Client: The target is serine/threonine-protein kinase BRI1-like protein 2, from Triticinae.

Target sequence: MAGIDLSGNSLSQEIPGGLTTLLGLRYLNLSGNHLSGCIPEDIGNLVLLESLDLSQNQLSGEIPPSFAALKAMSALNLSTNDLSGRIPTGSQLQTLVDPSIYSNNPGLCGFPLKDCVNSSDTDAK

Starting binder: MSKTITYPIKLLDSNKKNKKLEVYENGKKIDYKDKKFLKEKKLADLSKILRVLIELAKENLSPGDDLTVKIKYD

Computed backbone of the complex, before any changes:
């Protein structure tokens, strides 16, 4: 078993936790659904994952820091969601330099997107 | 050689408590609950995947809708 493609369906619930128990996955595509809620933190358990596409959904919250554990990742697409916060840093993850991976997530900041703005900086006069 | 097999999952018109699903492989309806079928496919992984996908279908589909799953094999 190498991969699952569920793209272009009408899935409207959260990403099911059962998918993150499929430890042999190298490819997972959930793009073009109506998935909501947060990306599960347990996605870092899929250490063999080479390709992940969650684009064009309604996913929210921060990208889990466990993404740094995905050392085999060579293709990532999280574009067109409602994700927010700082993009995780990691040696493999930072090799994915194309900002289009994260496009159309107005709340995201950090490499390869624009730097995060600290709101407390405006208090220094 | 990698292979991709498409599994349409269809939700049949049923009452709220007894959703009925059909799963297809290569255009043929399969009995995904049949232990003989699962044994022939050597498919502990497929049984686990189908269980997850059936729960997704029950939660996400209306009668007459379908869910298309493509599974990539090594």
């Amino acid at each position: 078993m190498a991969g699952i493609d569920l793209s272009g369906n009408s899935l409207s619930q959260e990403i099911p936790g059962g998918l993150t128990t499929l430890l042999g996955l190298r490819y997972l595509n959930l793009s073009g659904n109506h998935l909501s809620g947060c990306i599960p933190e347990d996605i870092g358990n899929l250490v063999l994952l080479e390709s992940l596409d969650l684009s064009q959904n309604q996913l929210s919250g921060e990208i889990p820091p466990s993404f740094a554990a995905l050392k085999a990742m060579s293709a990532l697409n999280l574009s067109t969601n409602d994700l927010s916060g700082r993009i995780p840093t990691g040696s493999q993850l930072q090799t994915l330099v194309d900002p289009s991976i994260y496009s159309n997530n107005p709340g995201l900041c950090g490499f390869p997107l624009k730097d995060c703005v600290n709101s407390s900086d405006t208090d220094a006069k | 050689m990698s292979k991709t097999i498409t599994y349409p999952i269809k939700l049949l018109d049923s009452n709220k408590k007894n959703k009925k699903l059909e799963v297809y492989e290569n255009g043929k309806k399969i009995d995904y609950k049949d232990k003989k079928f699962l044994k022939e496919k050597k498919l502990a992984d497929l049984s686990k995947i189908l269980r997850v996908l059936i729960e997704l279908a029950k939660e996400n589909l209306s009668p007459g809708d379908d869910l298309t799953v493509k599974i990539k094999y090594d």

Consultant: All structures and binding effects here come from computed models of the complex, not from measurements.

Client: What does L38->Y + V52->I + E59->K do to the binder?

Consultant: Predicted binding is stronger, and this mutant becomes the working design. On the binder's second helix, I52 keeps valine's contact with target G18 and trades target L19 for L22. K59 makes a backbone hydrogen bond to target Q13, which glutamate only grazes. Position 38, on the first helix, has no lasting contact either way, and binder I49 loses target I4. No single mutation can take the credit.

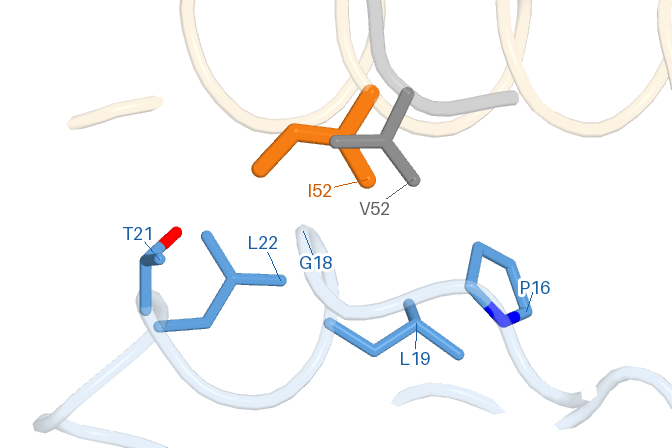
V52->I, with the old side chain gray, the new one orange, and target residues including G18, L19 and L22 blue. Only one of the repeated predictions is pictured each time, with dashes for its possible hydrogen bonds; some don't hold up in repeat predictions, and the text doesn't count them.

Client: How about I49->M + N60->F + L61->I, on the second helix and the following loop?

Consultant: Predicted affinity is far lower, with no reliable placement of the binder. In the working design, I49 rests on target M1 and L22, N60 hydrogen-bonds to target S12 and E14, and L61 meets target L11. Phenylalanine cannot make asparagine's side-chain hydrogen bonds, which may be part of the cost.

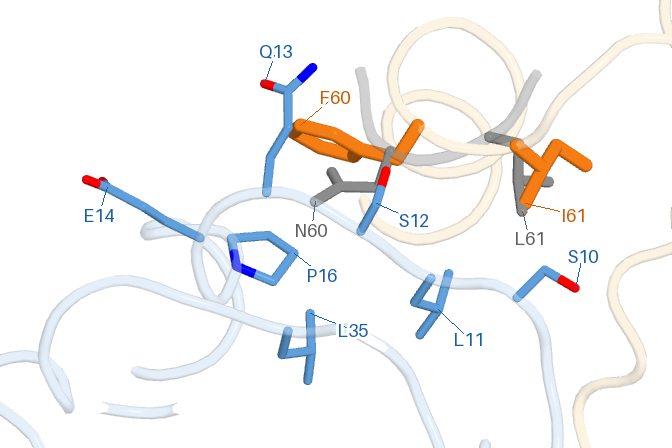
N60->F + L61->I beside target L11, S12 and E14.

Client: And A44->E + D66->Y + D74->N?

Consultant: Predicted binding is about the same, so the working design stays. Loop position 44 and third-strand position 66 lose faint contacts with target M1 and N9, while binder I49 regains target I4. At the binder's end, neutral N74 gives up the salt bridge to target R26. That bridge seems dispensable, unless the other changes compensate.

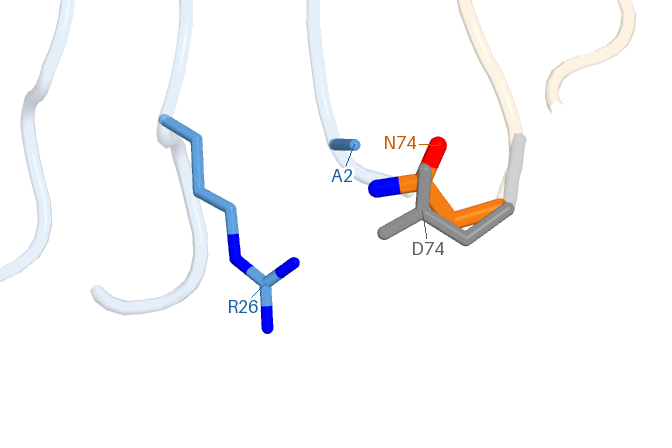
D74->N with target A2 and R26.

Client: What happens with L53->R, on the second helix?

Consultant: It is predicted to weaken binding greatly. Leucine lies against target L6, whereas the arginine mutant has no dependable bound arrangement. The likely reason is that a long, charged side chain fits poorly against this hydrophobic patch.

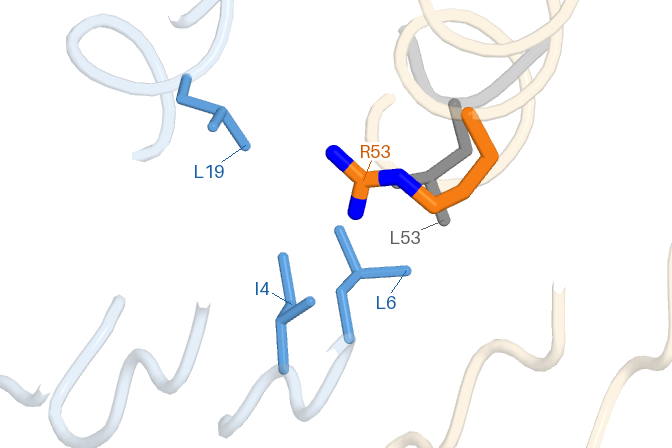
L53->R near target I4, L6 and L19.

Client: What about V69->A, on the third strand?

Consultant: Predicted affinity is higher, and A69 is carried forward. Valine sits against target L6, while alanine only brushes target D5 and L6, so the contacts alone don't explain the gain. Perhaps a smaller side chain lets the strand settle more comfortably beside the target.

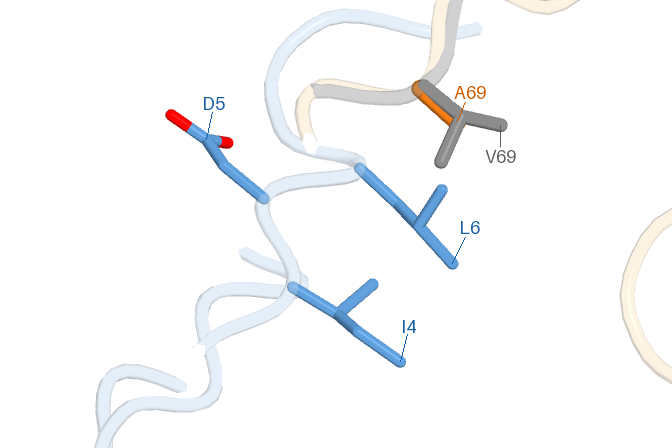
V69->A alongside target I4, D5 and L6.

Client: How does K48->F + L56->F + I71->T fare?

Consultant: Predicted binding is much weaker. On the second helix, F48 still touches target L22 but lacks lysine's hydrogen bond to target T21, and F56 reaches target L11 as well as P16. On the third strand, T71 retains a faint contact with target G3 and loses the one with M1. The added aromatic contact evidently does not rescue the combination.

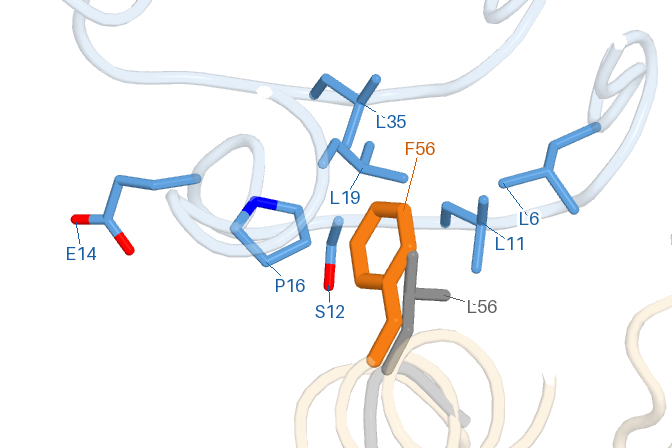
L56->F among target residues including L11 and P16.

Client: Suppose the mutant is N60->F + A69->N + K70->E.

Consultant: Affinity is predicted to be far lower, and the model finds no convincing complex. The working design uses N60 to hydrogen-bond with target S12, and K70 to pair backbones with target D5, which A69 also skims. Glutamate might repel that aspartate, and the larger residues at 60 and 69 might crowd the interface, but their effects can't be separated here.

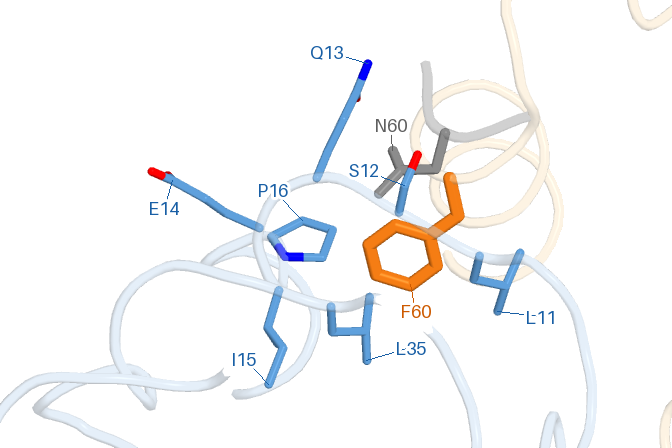
N60->F near target L11, S12 and Q13.

Client: What comes of L67->I + I71->K + Y73->T, all on the third strand?

Consultant: Much weaker predicted binding, without a trustworthy docked structure. Beforehand, L67 lies against target N9 and L11, I71 lightly touches target M1 and G3, and Y73 covers target M1. Adding a charge and removing an aromatic ring plausibly spoils this largely nonpolar face of the strand.

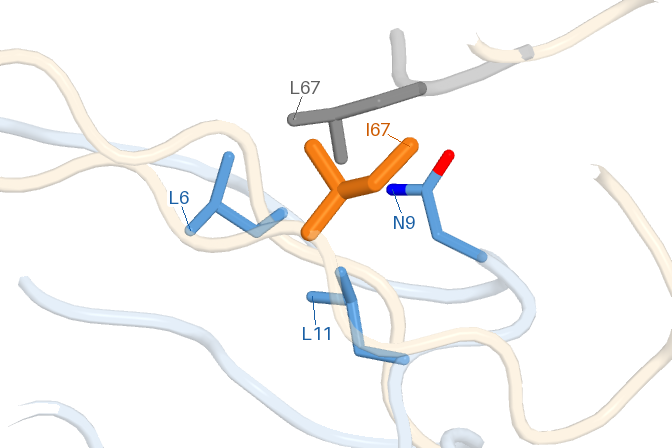
L67->I, laid onto the earlier design's pose, with target L6, N9 and L11.

Client: And L61->S + A69->S + D74->F?

Consultant: Together they are predicted to weaken binding sharply. S61 loses leucine's contact with target L11, although S69 meets target L6 more fully than alanine does. F74 lies against target A2 and R26 in place of the salt bridge. Uncovering L11 and setting a hydroxyl against L6 could both be costly, since those target side chains are hydrophobic.

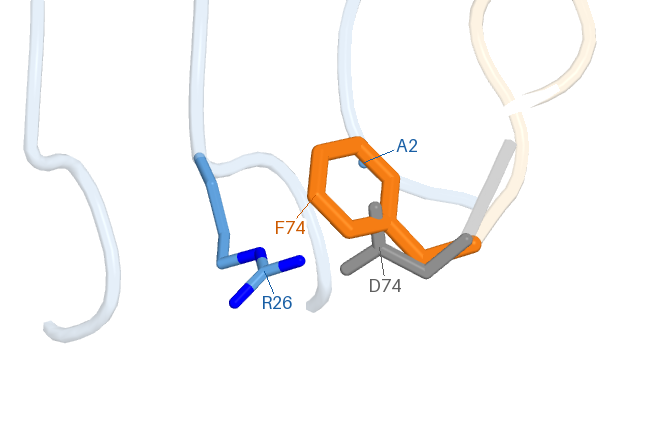
D74->F beside target A2 and R26.

Client: What does A44->F + D65->S + D74->K give?

Consultant: Lower predicted affinity. Binder positions 44 and 65 lose their marginal contacts with target M1 and S10. K74 touches target A2 but brings a positive charge close to target R26. Turning attraction into repulsion is a reasonable explanation, though this mutant doesn't isolate it.

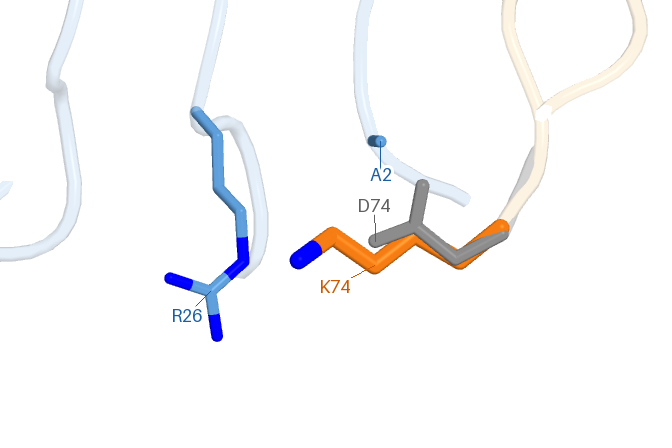
D74->K with target A2 and R26.

Client: What about N60->F by itself?

Consultant: Predicted binding is weaker. Asparagine nestles against target L11 and S12 and hydrogen-bonds with S12; phenylalanine exchanges all that for contact with target Q13. This target loop appears to prefer a compact polar partner for its backbone. The earlier mutants containing F60 fall further, suggesting that their other mutations also hurt.

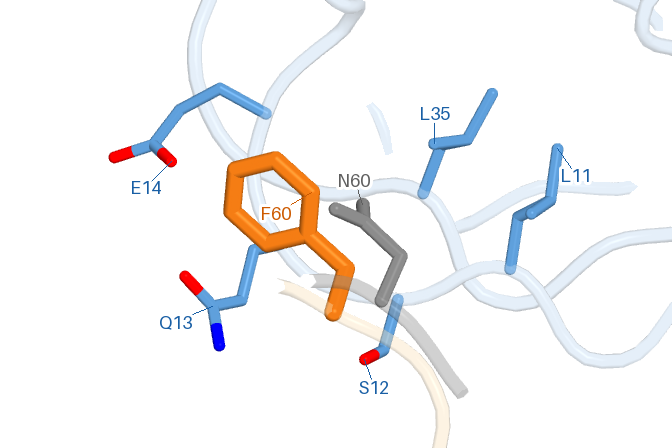
N60->F alongside target L11, S12 and Q13.

Client: How does K59->N + L61->Y + L67->Y compare?

Consultant: Its predicted affinity is lower than the working design's. Position 59 just skims target Q13 with either residue. Both binder leucines touch target L11 and neither tyrosine does, although Y67 keeps target N9. The bulkier rings may be unable to fit around L11 as the leucines do.

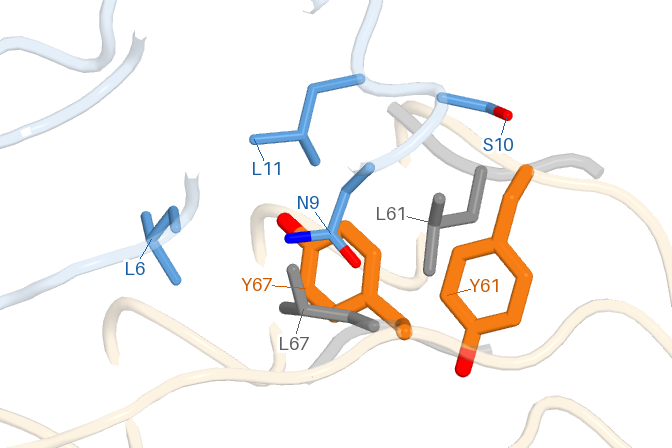
L61->Y + L67->Y near target L6, N9, S10 and L11.

Client: And L56->Q + D65->N + A69->H?

Consultant: Binding is predicted to be far weaker, and the binder's position becomes uncertain. In the working design, L56 leans on target P16, while D65 grazes target S10 and A69 grazes target D5 and L6. Polar glutamine may suit the proline ring poorly, and histidine may be too large for position 69.

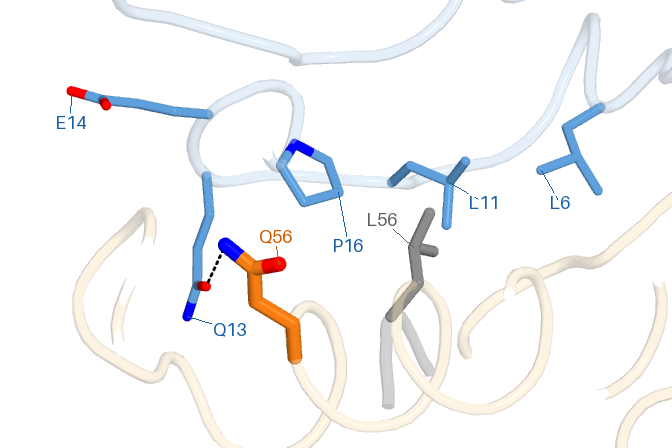
L56->Q with target residues including L11 and P16.

Client: What is the effect of N60->S?

Consultant: Predicted affinity is essentially unchanged, so the working design keeps N60. Serine loses some of the hydrogen bonding but still touches target L11 and S12 and bonds to the S12 backbone. Unlike phenylalanine, this small polar residue seems to preserve what matters here.

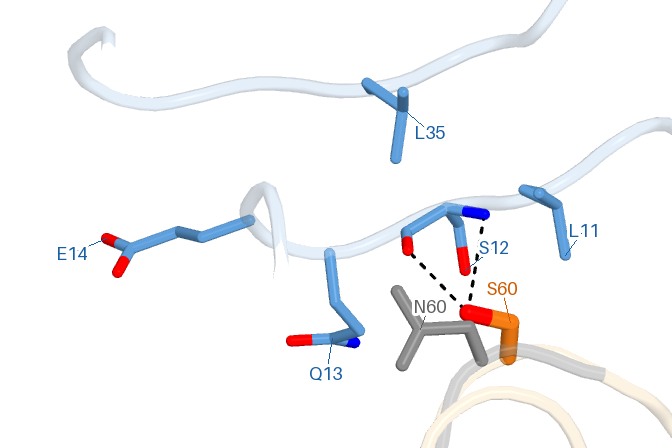
N60->S beside target L11, S12 and Q13.

Client: And I71->T alone?

Consultant: This mutation is predicted to weaken binding severely. Isoleucine makes only light contact with target M1 and G3, yet with threonine the M1 contact disappears, the binder shifts, and binder K72 stops resting on target G3. I71 may provide hydrophobic bulk that positions the strand. It could also account for much of the loss in K48->F + L56->F + I71->T.

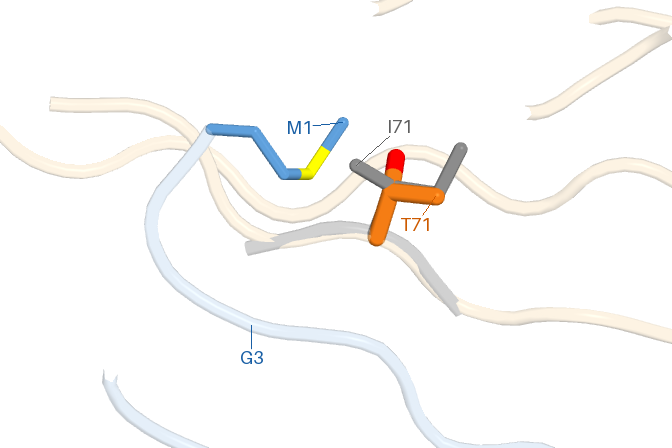
I71->T with target M1 and G3.

Client: What about N60->S + K72->I + D74->N?

Consultant: Predicted binding is stronger, and all three mutations enter the working design. S60 stays against target L11 and hydrogen-bonded to target S12. Like lysine, I72 pairs its backbone with target A2 and G3, while N74 trades the salt bridge for glancing contacts with target A2 and R26. Since the earlier mutants with S60 or N74 change little, I72 is a plausible contributor, perhaps because isoleucine favors strands. The contacts themselves show no clear cause.

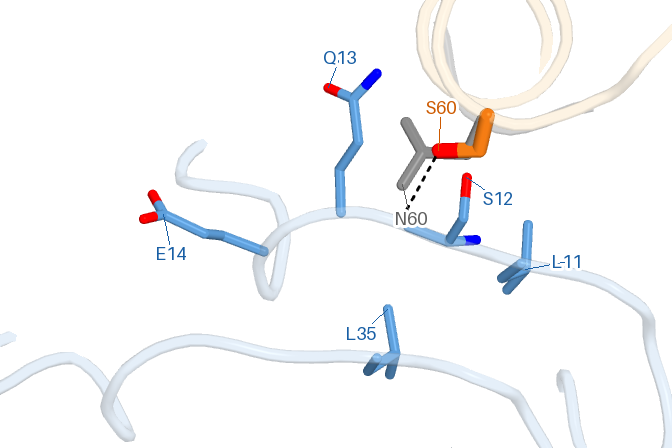
N60->S near target L11, S12 and E14.

Client: How does P8->K + R51->E + K59->R turn out?

Consultant: Predicted affinity is higher, making this the working design. Where K59 has a backbone hydrogen bond to target Q13, R59 lies along Q13 and bonds to the backbone of target S12 and E14. Arginine's several hydrogen-bond donors probably suit that loop. Binder D45 gains target L22, and binder L67 and A69 gain target L6, while I52 loses target L22 and S60 loses some contact with target S12. Positions 8 and 51 make no lasting target contact before or after, but could act indirectly.

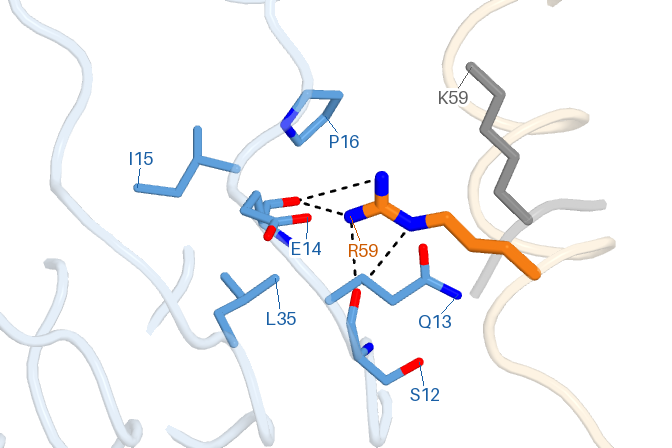
K59->R alongside target S12, Q13 and E14.

Client: And Y7->V + F37->Y + Y73->L?

Consultant: Predicted binding is weaker. Positions 7 and 37, on the first strand and first helix, have no stable target contact in either design, and L73 touches target M1 as tyrosine does. Nearby, binder D45 and I71 switch to target M1 from L22 and I4 respectively, and binder I49 gains target I4. These rearrangements don't clearly explain the loss.

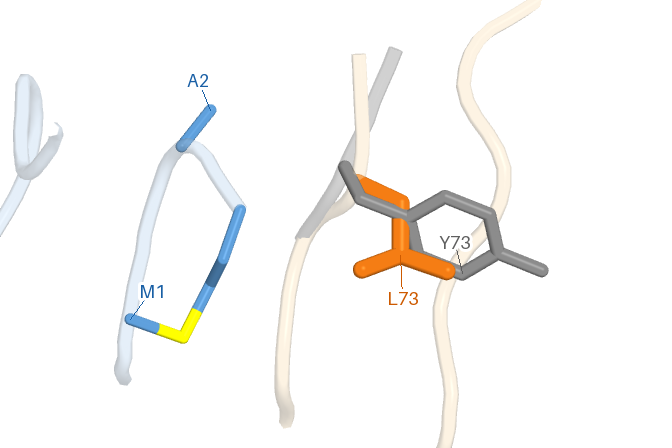
Y73->L with target M1 and A2.

Client: Which design comes out best overall?

Consultant: The one carrying P8->K + L38->Y + R51->E + V52->I + E59->R + N60->S + V69->A + K72->I + D74->N. Its predicted affinity is far higher than the starting binder's, and its interface is modelled with confidence.

Final binder: MSKTITYKIKLLDSNKKNKKLEVYENGKKIDYKDKKFYKEKKLADLSKILEILIELAKRSLSPGDDLTAKIIYN

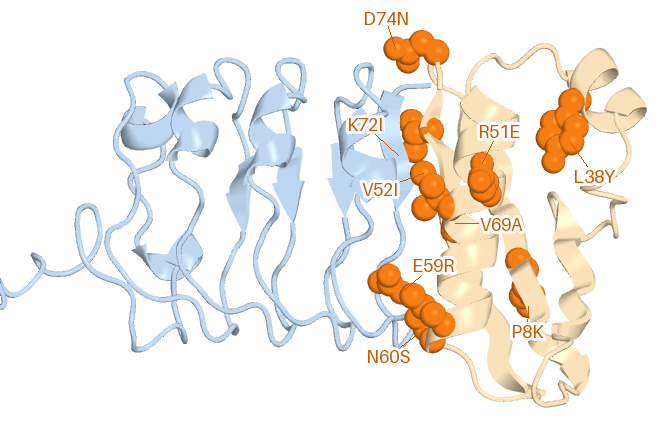
The final complex, with the target pale blue, the binder pale orange, and side chains that differ from the start as orange spheres.

Client: So what does this target want from a binder?

Consultant: The predictions favor a strand and a helix working together. Binder positions 70 and 72 pair backbones with target D5, A2 and G3, and the backbone of T68 bonds to target N9. That strand does best with leucine at 67 against target L6 and L11, small alanine at 69, hydrophobic isoleucine at 71 against target I4, and tyrosine at 73 against target M1.

On the helix, aliphatic I49, I52, L53 and L56 cover the target's nonpolar surface, including L6, L11, P16, L19 and L22. Hydrogen-bond donors flank them: K48 for target T21, and arginine at 59 with serine or asparagine at 60 for the target backbone around S12. At 74, either aspartate or asparagine can partner target R26, and the final N74 does so through a hydrogen bond.

The clearest things to avoid are arginine at 53, phenylalanine at 60 and threonine at 71, each predicted to weaken binding alone. With less certainty, the combined mutants argue against a positive charge at 74, larger polar residues at 69, and replacing the leucines at 56, 61 and 67.